The site to be bound on cysteine-rich CPCC from Bacillaceae poses a mixed chemical problem. It is built mostly of loops, in which carboxylates lie among aliphatic and aromatic side chains, so a binder must cover nonpolar surface without stranding charged groups away from water. The binder here is a 120-residue nanobody (VHH). All structures and binding effects are model predictions, and experiments might show otherwise.

Target sequence, possibly one domain of the protein: MLKEVCKCEFTNSFKLEADLVADPIWCNVCGWNLEIEDFPLSDKLREELLQWVSEYGKWIDLETDSLKENGLKQQENHNEKGLQLFQEVKKQLGEKYPIIFVPTTPY

Starting nanobody: EVQLVESGGGVVQPGRSLRLSCAASGFTFSDYVMHWVRQAPGKGLEWIGNIFSKRYTRYNPSLKSLVTISRDDSTNTLYLQMNSLRAEDTAIYYCARTYRLRRSNKLDYWGKGTLVTVSS

Structure prediction before any mutation:
Amino acid sequence: MLKEVCKCEFTNSFKLEADLVADPIWCNVCGWNLEIEDFPLSDKLREELLQWVSEYGKWIDLETDSLKENGLKQQENHNEKGLQLFQEVKKQLGEKYPIIFVPTTPY
Amino acid sequence: EVQLVESGGGVVQPGRSLRLSCAASGFTFSDYVMHWVRQAPGKGLEWIGNIFSKRYTRYNPSLKSLVTISRDDSTNTLYLQMNSLRAEDTAIYYCARTYRLRRSNKLDYWGKGTLVTVSS
């Protein structure tokens, strides 16, 4: 049986953040990546969030670890899309799941 | 058969540095996000951090200034560098994996752990 690695007995602080191969919701206390299915989100919003995170890092050439052409603009557009989704996430989660948006910072 | 074998533990003086290794076999190492987790005596598990690649690492905020995680996919080896060790860093240190092609935070295989004791 897999042990719980998030030590926050009452995790009541969350963040919405994209990263490579990760669900978009994180514990804001210990940094553990939480399962998106554990949050009361509509199926439509969940799929939009998963599509959004699947686009993370497309502005980066993973072989050279450098920005692709027009990479700063693509990163900015991804953050803007994330912020739009975040407003709906806050609406659906309500006050029971306090959450903040954390945009990707420049390379 | 999947294996994760930690090494490099032992007794170390406070203020010193220590590098742990995790040798992986039985799977395609580069397909996995690798994690370090520790358990101090009588305490619960504490996630240290993870790494997909040198650019894609994450750390527990309480430990971020003290540790560095790296990996060498050519030797199937995961590393944990720990600096300025303190008595509270005494723990069994585990490596573990998550399959990167599925967005899952579950640690499906764990090593047996290596004991680090920080003592004068």
């Amino acid at each position: 049986m897999l042990k719980e690695v998030c030590k926050c007995e009452f995790t009541n602080s969350f963040k919405l953040e994209a990263d490579l191969v990760a669900d978009p919701i994180w514990c804001n206390v210990c940094g553990w990546n939480l399962e998106i299915e554990d949050f009361p989100l509509s199926d439509k919003l969940r799929e939009e969030l998963l599509q959004w995170v699947s686009e993370y890092g497309k502005w980066i050439d993973l072989e050279t670890d450098s920005l692709k052409e027009n990479g700063l603009k693509q990163q900015e557009n991804h953050n803007e899309k994330g912020l739009q989704l975040f407003q709906e996430v806050k609406k659906q989660l309500g006050e029971k799941y306090p959450i903040i948006f954390v945009p990707t910072t420049p390379y | 058969e999947v294996q994760l074998v930690e090494s490099g533990g032992g007794v170390v003086q406070p203020g010193r540095s220590l590098r742990l290794s995790c040798a992986a076999s039985g799977f395609t190492f580069s397909d996995y996000v690798m994690h370090w987790v520790r358990q101090a005596p009588g305490k619960g598990l504490e996630w240290i951090g993870n790494i997909f690649s040198k650019r894609y690492t994450r750390y527990n905020p309480s430990l971020k200034s003290l540790v560095t995680i790296s990996r060498d996919d050519s030797t199937n080896t995961l590393y944990l560098q720990m600096n300025s060790l303190r008595a509270e860093d005494t723990a069994i240190y585990y490596c573990a994996r998550t399959y990167r092609l599925r967005r899952s935070n579950k640690l499906d295989y764990w090593g047996k752990g290596t004991l680090v004791t920080v003592s004068s």

Numbering is sequential along each chain and follows no antibody scheme. Target residues are labelled as such, and all others belong to the nanobody. Each variant is made from and compared with the running best, initially the starting design, and its mutations are carried forward only where stated.

R55K/Y56F, in CDR2, leaves computed binding about the same, and the starting design stands. R55 forms a salt bridge with target D65 and a hydrogen bond to target Y107. Lysine loses both but still lies against target D65, adding a backbone hydrogen bond. F56 keeps the tyrosine's contacts with target L20 and L62 and also reaches target I60, so extra nonpolar contact may offset the polar losses.

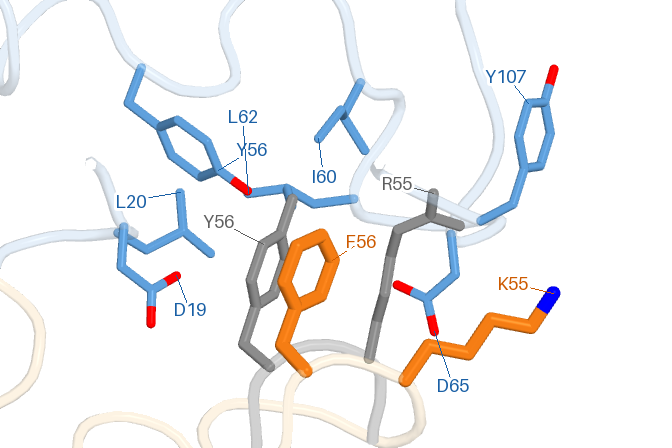
R55K/Y56F near target L20, I60, L62, D65 and Y107, with old side chains gray, new ones orange and target residues blue. Only one of the repeated predictions is pictured each time, with dashes for its possible hydrogen bonds; the discussion ignores those that don't recur across predictions.

With R55Y/R58G, computed binding goes down. R58, also in CDR2, pairs with target E17 and D19 and rests on target W26, although the like charge of target K15 is close. Glycine removes that side chain, while tyrosine removes the charge facing target D65. The variant cannot be placed reliably, and either loss could be responsible.

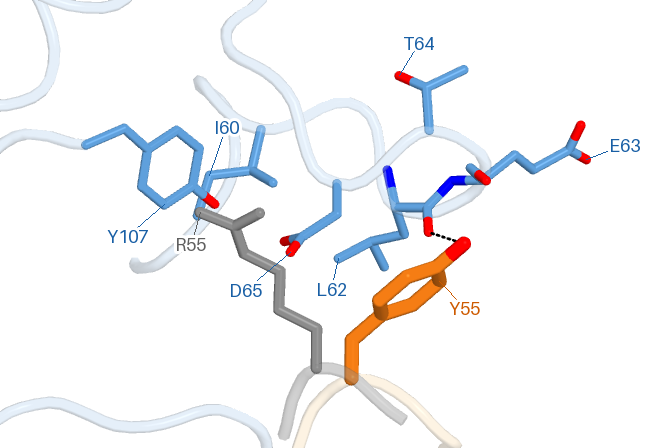
R55Y with target I60, L62, D65 and Y107.

Computed binding goes down for R103P/N105G, in CDR3. In the running best, R103 touches target A22 and L50 and hydrogen-bonds to the latter's backbone. N105 lies against target W32, N33 and E35 and bonds to the backbone of target N33. No dependable pose emerges for the variant, but both polar side chains are gone, and proline and glycine may also reshape the loop.

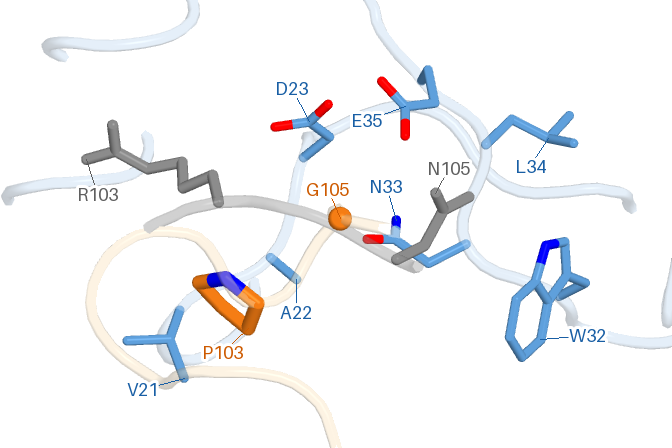
R103P/N105G laid onto the earlier design's pose, with target A22, W32, N33 and E35.

R55Y/S104T sends computed binding sharply up and becomes the running best. Whereas S104 has no steady partner, T104 touches target V21 and forms a backbone-to-backbone hydrogen bond with it, perhaps because its branched side chain favors a suitable loop shape. Y55 retains contact with target D65 but loses the salt bridge and the bond to target Y107. Elsewhere, nanobody Y56 gains hydrogen bonds to target D19 and target Y56, while H35 leaves target W32 and N105 leaves target E35. Tyrosine is thus tolerated at 55 here, which casts suspicion on R58G in the earlier pair without isolating it.

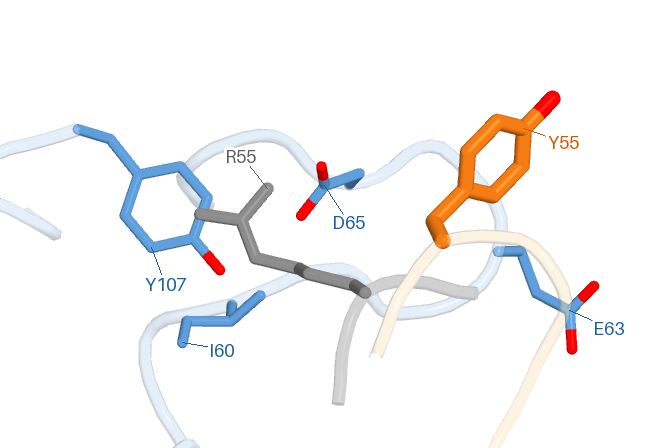
R55Y with target I60, E63, D65 and Y107.

Y56I/T104Y takes computed binding far down. Isoleucine contacts target L20 and D65 but cannot supply the tyrosine's hydrogen bonds to target D19 and target Y56. Y104 preserves the backbone bond with target V21, while its packing moves to target A22, W26 and N33. The lost polar bonds at 56 or the added bulk at 104 could explain the drop.

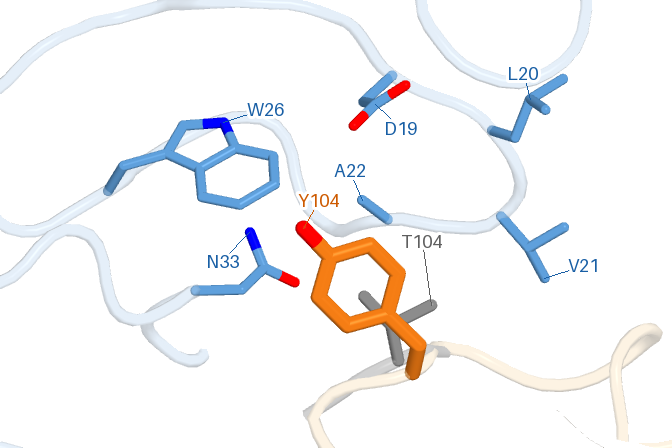
T104Y with target V21, A22, W26 and N33.

For N105F/K106N, computed binding goes down steeply. In the running best, N105 hydrogen-bonds to target D23, N33 and the backbone of target L34, and K106 forms a salt bridge with target E35. The variant's placement is uncertain. A large ring that cannot make those bonds, together with one less positive charge facing an acidic patch, is a plausible cause.

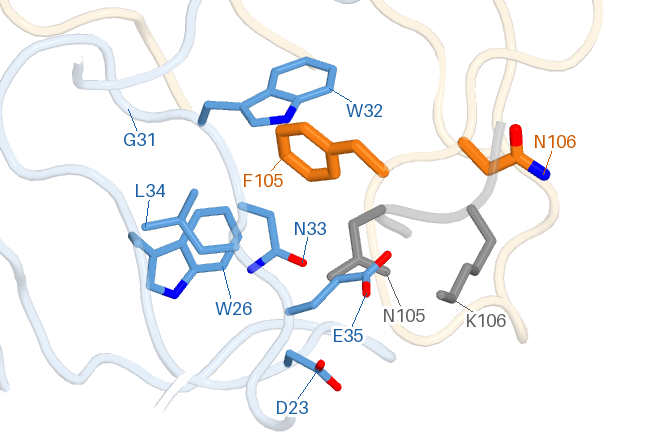
N105F/K106N with target D23, W32, N33, L34 and E35.

With R102G/K106R, computed binding goes up, and both mutations join the running best. Position 102 only grazes target V21 before and after, and R106 keeps the lysine's salt bridge to target E35. Nearby, T104 gains a hydrogen bond to target N33 and R103 loses contact with target D23. These small changes do not clearly explain the gain, though arginine's broad guanidinium group may suit the carboxylate, and glycine may ease the loop.

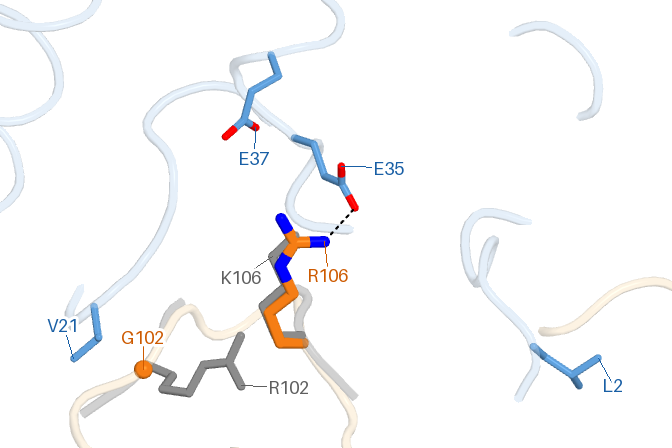
R102G/K106R with target L2, V21, E35 and E37.

Computed binding goes up with Y55R/N105G, which becomes the running best. The restored R55 recovers its salt bridge with target D65 and also lies against target L62, bonding to its backbone. G105 gives up the asparagine's hydrogen bonds and merely brushes target W32 and E35. The pose shifts, bringing H35 onto target W32, W47 onto target C30 and Y56 onto target V21, while F52, Y56 and T104 lose their packing against target L20, L62 and V21, respectively. Removing the side chain at 105 may let the nanobody settle differently, but its share cannot be separated from that of R55.

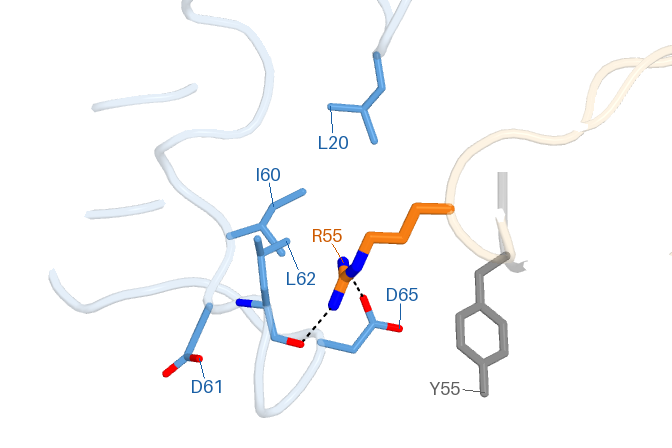
Y55R with the old binder laid onto the new pose, near target L20, I60, L62 and D65.

T104M/G105W drives computed binding far down. T104 now sits against target A22 and N33 while holding its backbone bond to target V21, and G105 takes up almost no room beside target W32 and E35. The variant has no trustworthy pose. Two much larger side chains may simply not fit where the loop runs so close to the target.

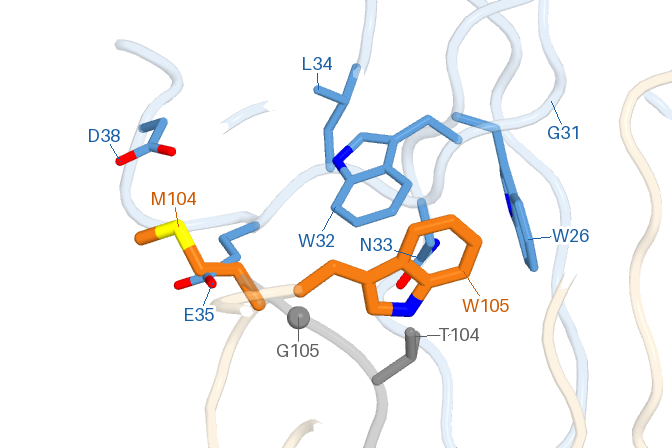
T104M/G105W laid onto the earlier design's pose, with target W26, W32, N33 and E35.

After R100N/R103P, computed binding goes down sharply. Both CDR3 arginines form salt bridges with target D23 in the running best; R103 also pairs with target E37, and R100 touches target E35. The variant is not placed with confidence. Losing two charges over this acidic stretch is probably costly, and proline may distort the loop, as it may have done in R103P/N105G.

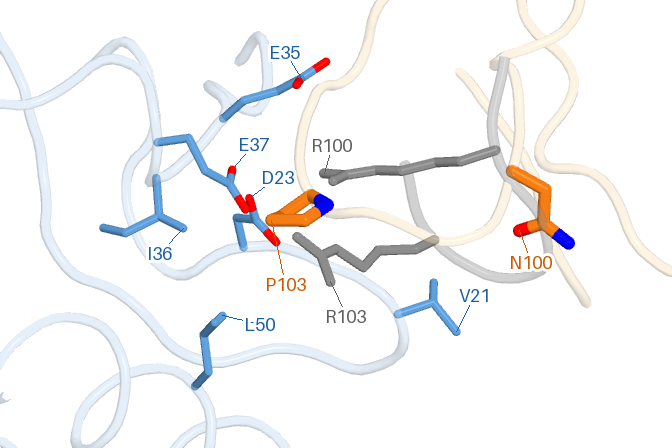
R100N/R103P laid onto the earlier design's pose, with target D23, E35 and E37.

R106V/L107D brings computed binding down by a large margin. In the current pose, R106 pairs with target E4, E35 and D38, makes a backbone hydrogen bond to target E35 and touches target L2, while L107 rests on target W32. No reliable pose is found for the variant. Valine cannot pair with carboxylates, and aspartate puts a negative charge at a hydrophobic contact on an already acidic surface, so both mutations may hurt.

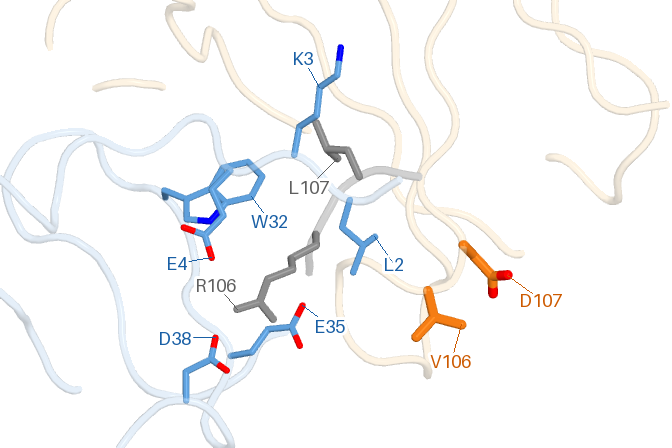
R106V/L107D laid onto the earlier design's pose, with target L2, E4, W32, E35 and D38.

Computed binding goes far down with T104G/R106K. Glycine removes the side chain that meets target A22 and N33 and may loosen the backbone that bonds to target V21. Lysine keeps the charge at 106, but its compact ammonium group may be less able to span target E4, E35 and D38. The variant's pose is too uncertain to confirm either idea.

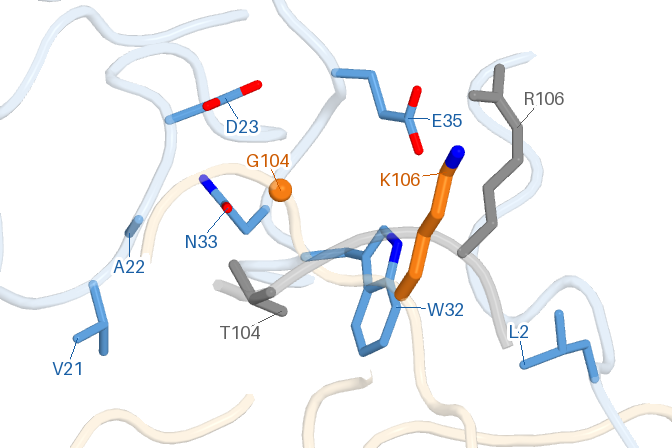
T104G/R106K with target L2, V21, A22, N33 and E35.

With R55W/L107W, computed binding goes down heavily. Tryptophan at 55 cannot reproduce the salt bridge to target D65, and at 107 it puts a bulky ring system where leucine meets target W32. The model does not settle on a pose. Because an uncharged aromatic at 55 was tolerated in an earlier running best, the size of either tryptophan may matter as much as the lost charge.

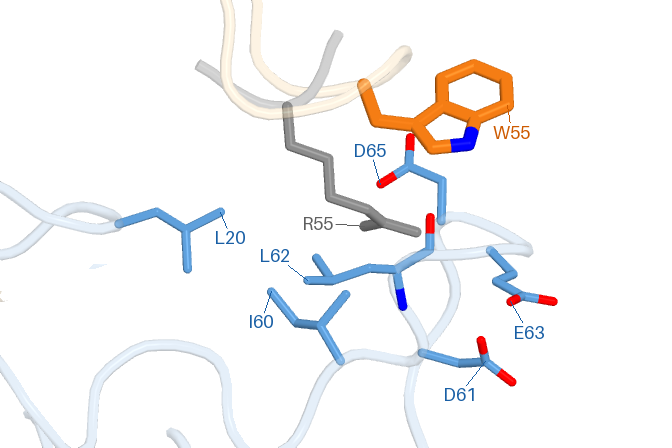
R55W with target L20, I60, L62 and D65.

G105N/R106K sends computed binding steeply down. N105 regains its hydrogen bonds to target D23 and the backbone of target N33 and L34, but K106 pairs with target E35 alone, losing target E4, D38 and L2. Several earlier contacts return: F52 moves from target V21 to target L20, R55 from target L62 to target Y107, and T104 back against target V21. This suggests that G105 and R106 together support an arrangement worth more than the asparagine's hydrogen bonds.

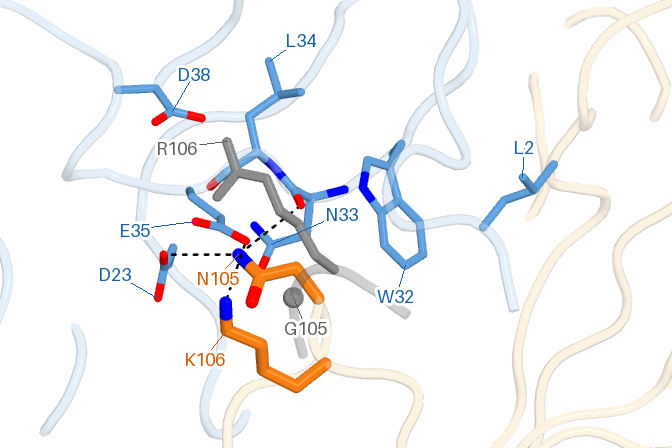
G105N/R106K with target D23, N33, L34, E35 and D38.

For F52W/D108Y, computed binding goes a long way down. F52 in CDR2 lies against target V21, while D108 in CDR3 scarcely reaches target L2. The variant lacks a reliable pose, and these sparse contacts explain little. The larger rings might crowd the interface or disturb the nanobody's own loops.

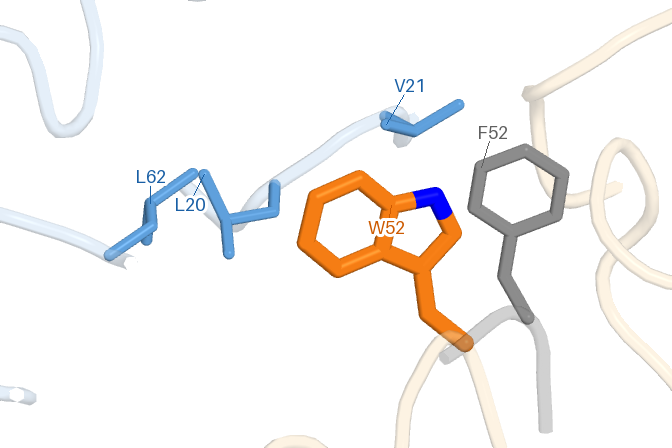
F52W with target L20, V21 and L62.

Computed binding goes down sharply with F52M/R58K. Methionine still touches target V21, and lysine retains the salt bridge to target D19 and the contact with target W26. It is no longer close to the like charge of target K15, but it also loses target E17. The pose shifts, taking R55 off target L62 and Y56 off target V21 and A22. Lysine's shorter reach or the loss of a rigid ring at 52 may unseat CDR2.

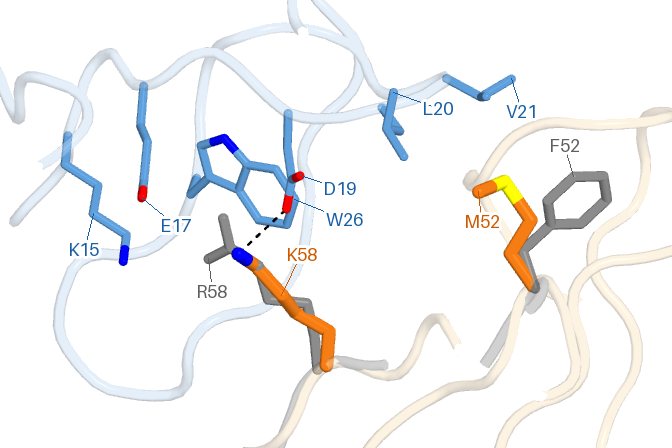
F52M/R58K with target K15, E17, D19, V21 and W26.

Y56W/L107Y takes computed binding far down. In the running best, Y56 nestles among target D19, L20, V21, A22 and W26, and L107 meets target W32. The variant cannot be positioned with confidence. Both replacements are larger, and either may overfill a space that the existing side chain already suits.

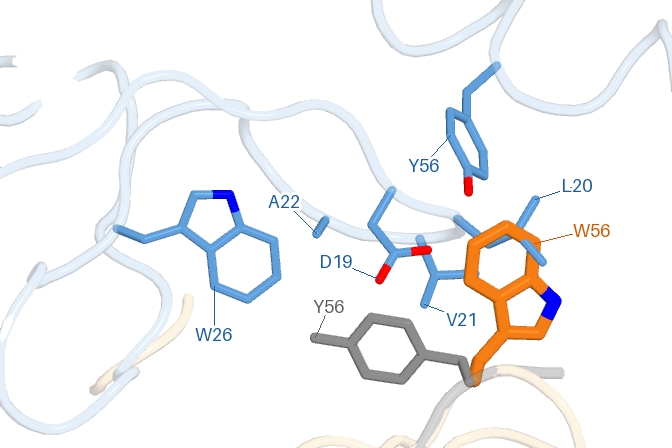
Y56W laid onto the earlier design's pose, with target D19, L20, V21, A22 and W26.

The best design overall is the one produced by Y55R/N105G. Since position 55 has returned to arginine, it differs from the start by R102G/S104T/N105G/K106R, all in CDR3. Its computed binding is far above that of the start, although its predicted interface is only moderately confident.

Final nanobody: EVQLVESGGGVVQPGRSLRLSCAASGFTFSDYVMHWVRQAPGKGLEWIGNIFSKRYTRYNPSLKSLVTISRDDSTNTLYLQMNSLRAEDTAIYYCARTYRLGRTGRLDYWGKGTLVTVSS

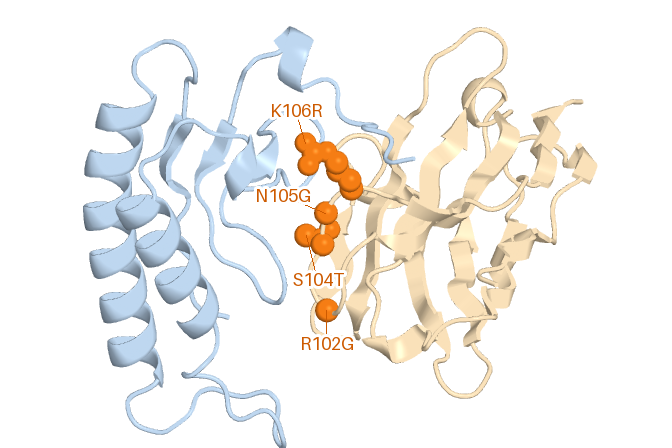
The whole final complex, with the target pale blue, the binder pale orange and the side chains that differ from the start as orange spheres.

The predictions favor a binder that meets this target's carboxylates with arginines: R55 for target D65, R58 for target E17 and D19, R100 and R103 for target D23, R103 also for target E37, and R106 for target E4, E35 and D38. Among these they favor nonpolar contacts of moderate size, with F52 on target V21, Y56 along target D19 to A22 and W26, and L107 on target W32. Framework residues V37, L45, W47 and W110 cover target V5, and Y99 bonds to target E35, though none of these was varied. In CDR3, the preferred combination has threonine at 104, whose backbone bonds to target V21, and glycines at 102 and 105.

Because mutations came in pairs, each preference at a single position is an inference. With that limit, the predictions disfavor lysine in place of arginine at 58 or 106, loss of charge at 58, 100, 103 or 106, proline at 103, and glycine or a large residue at 104. They also disfavor aromatics at 105, aromatics or aspartate at 107, tryptophan at 52, 55 or 56, and loss of the ring at 52 or 56.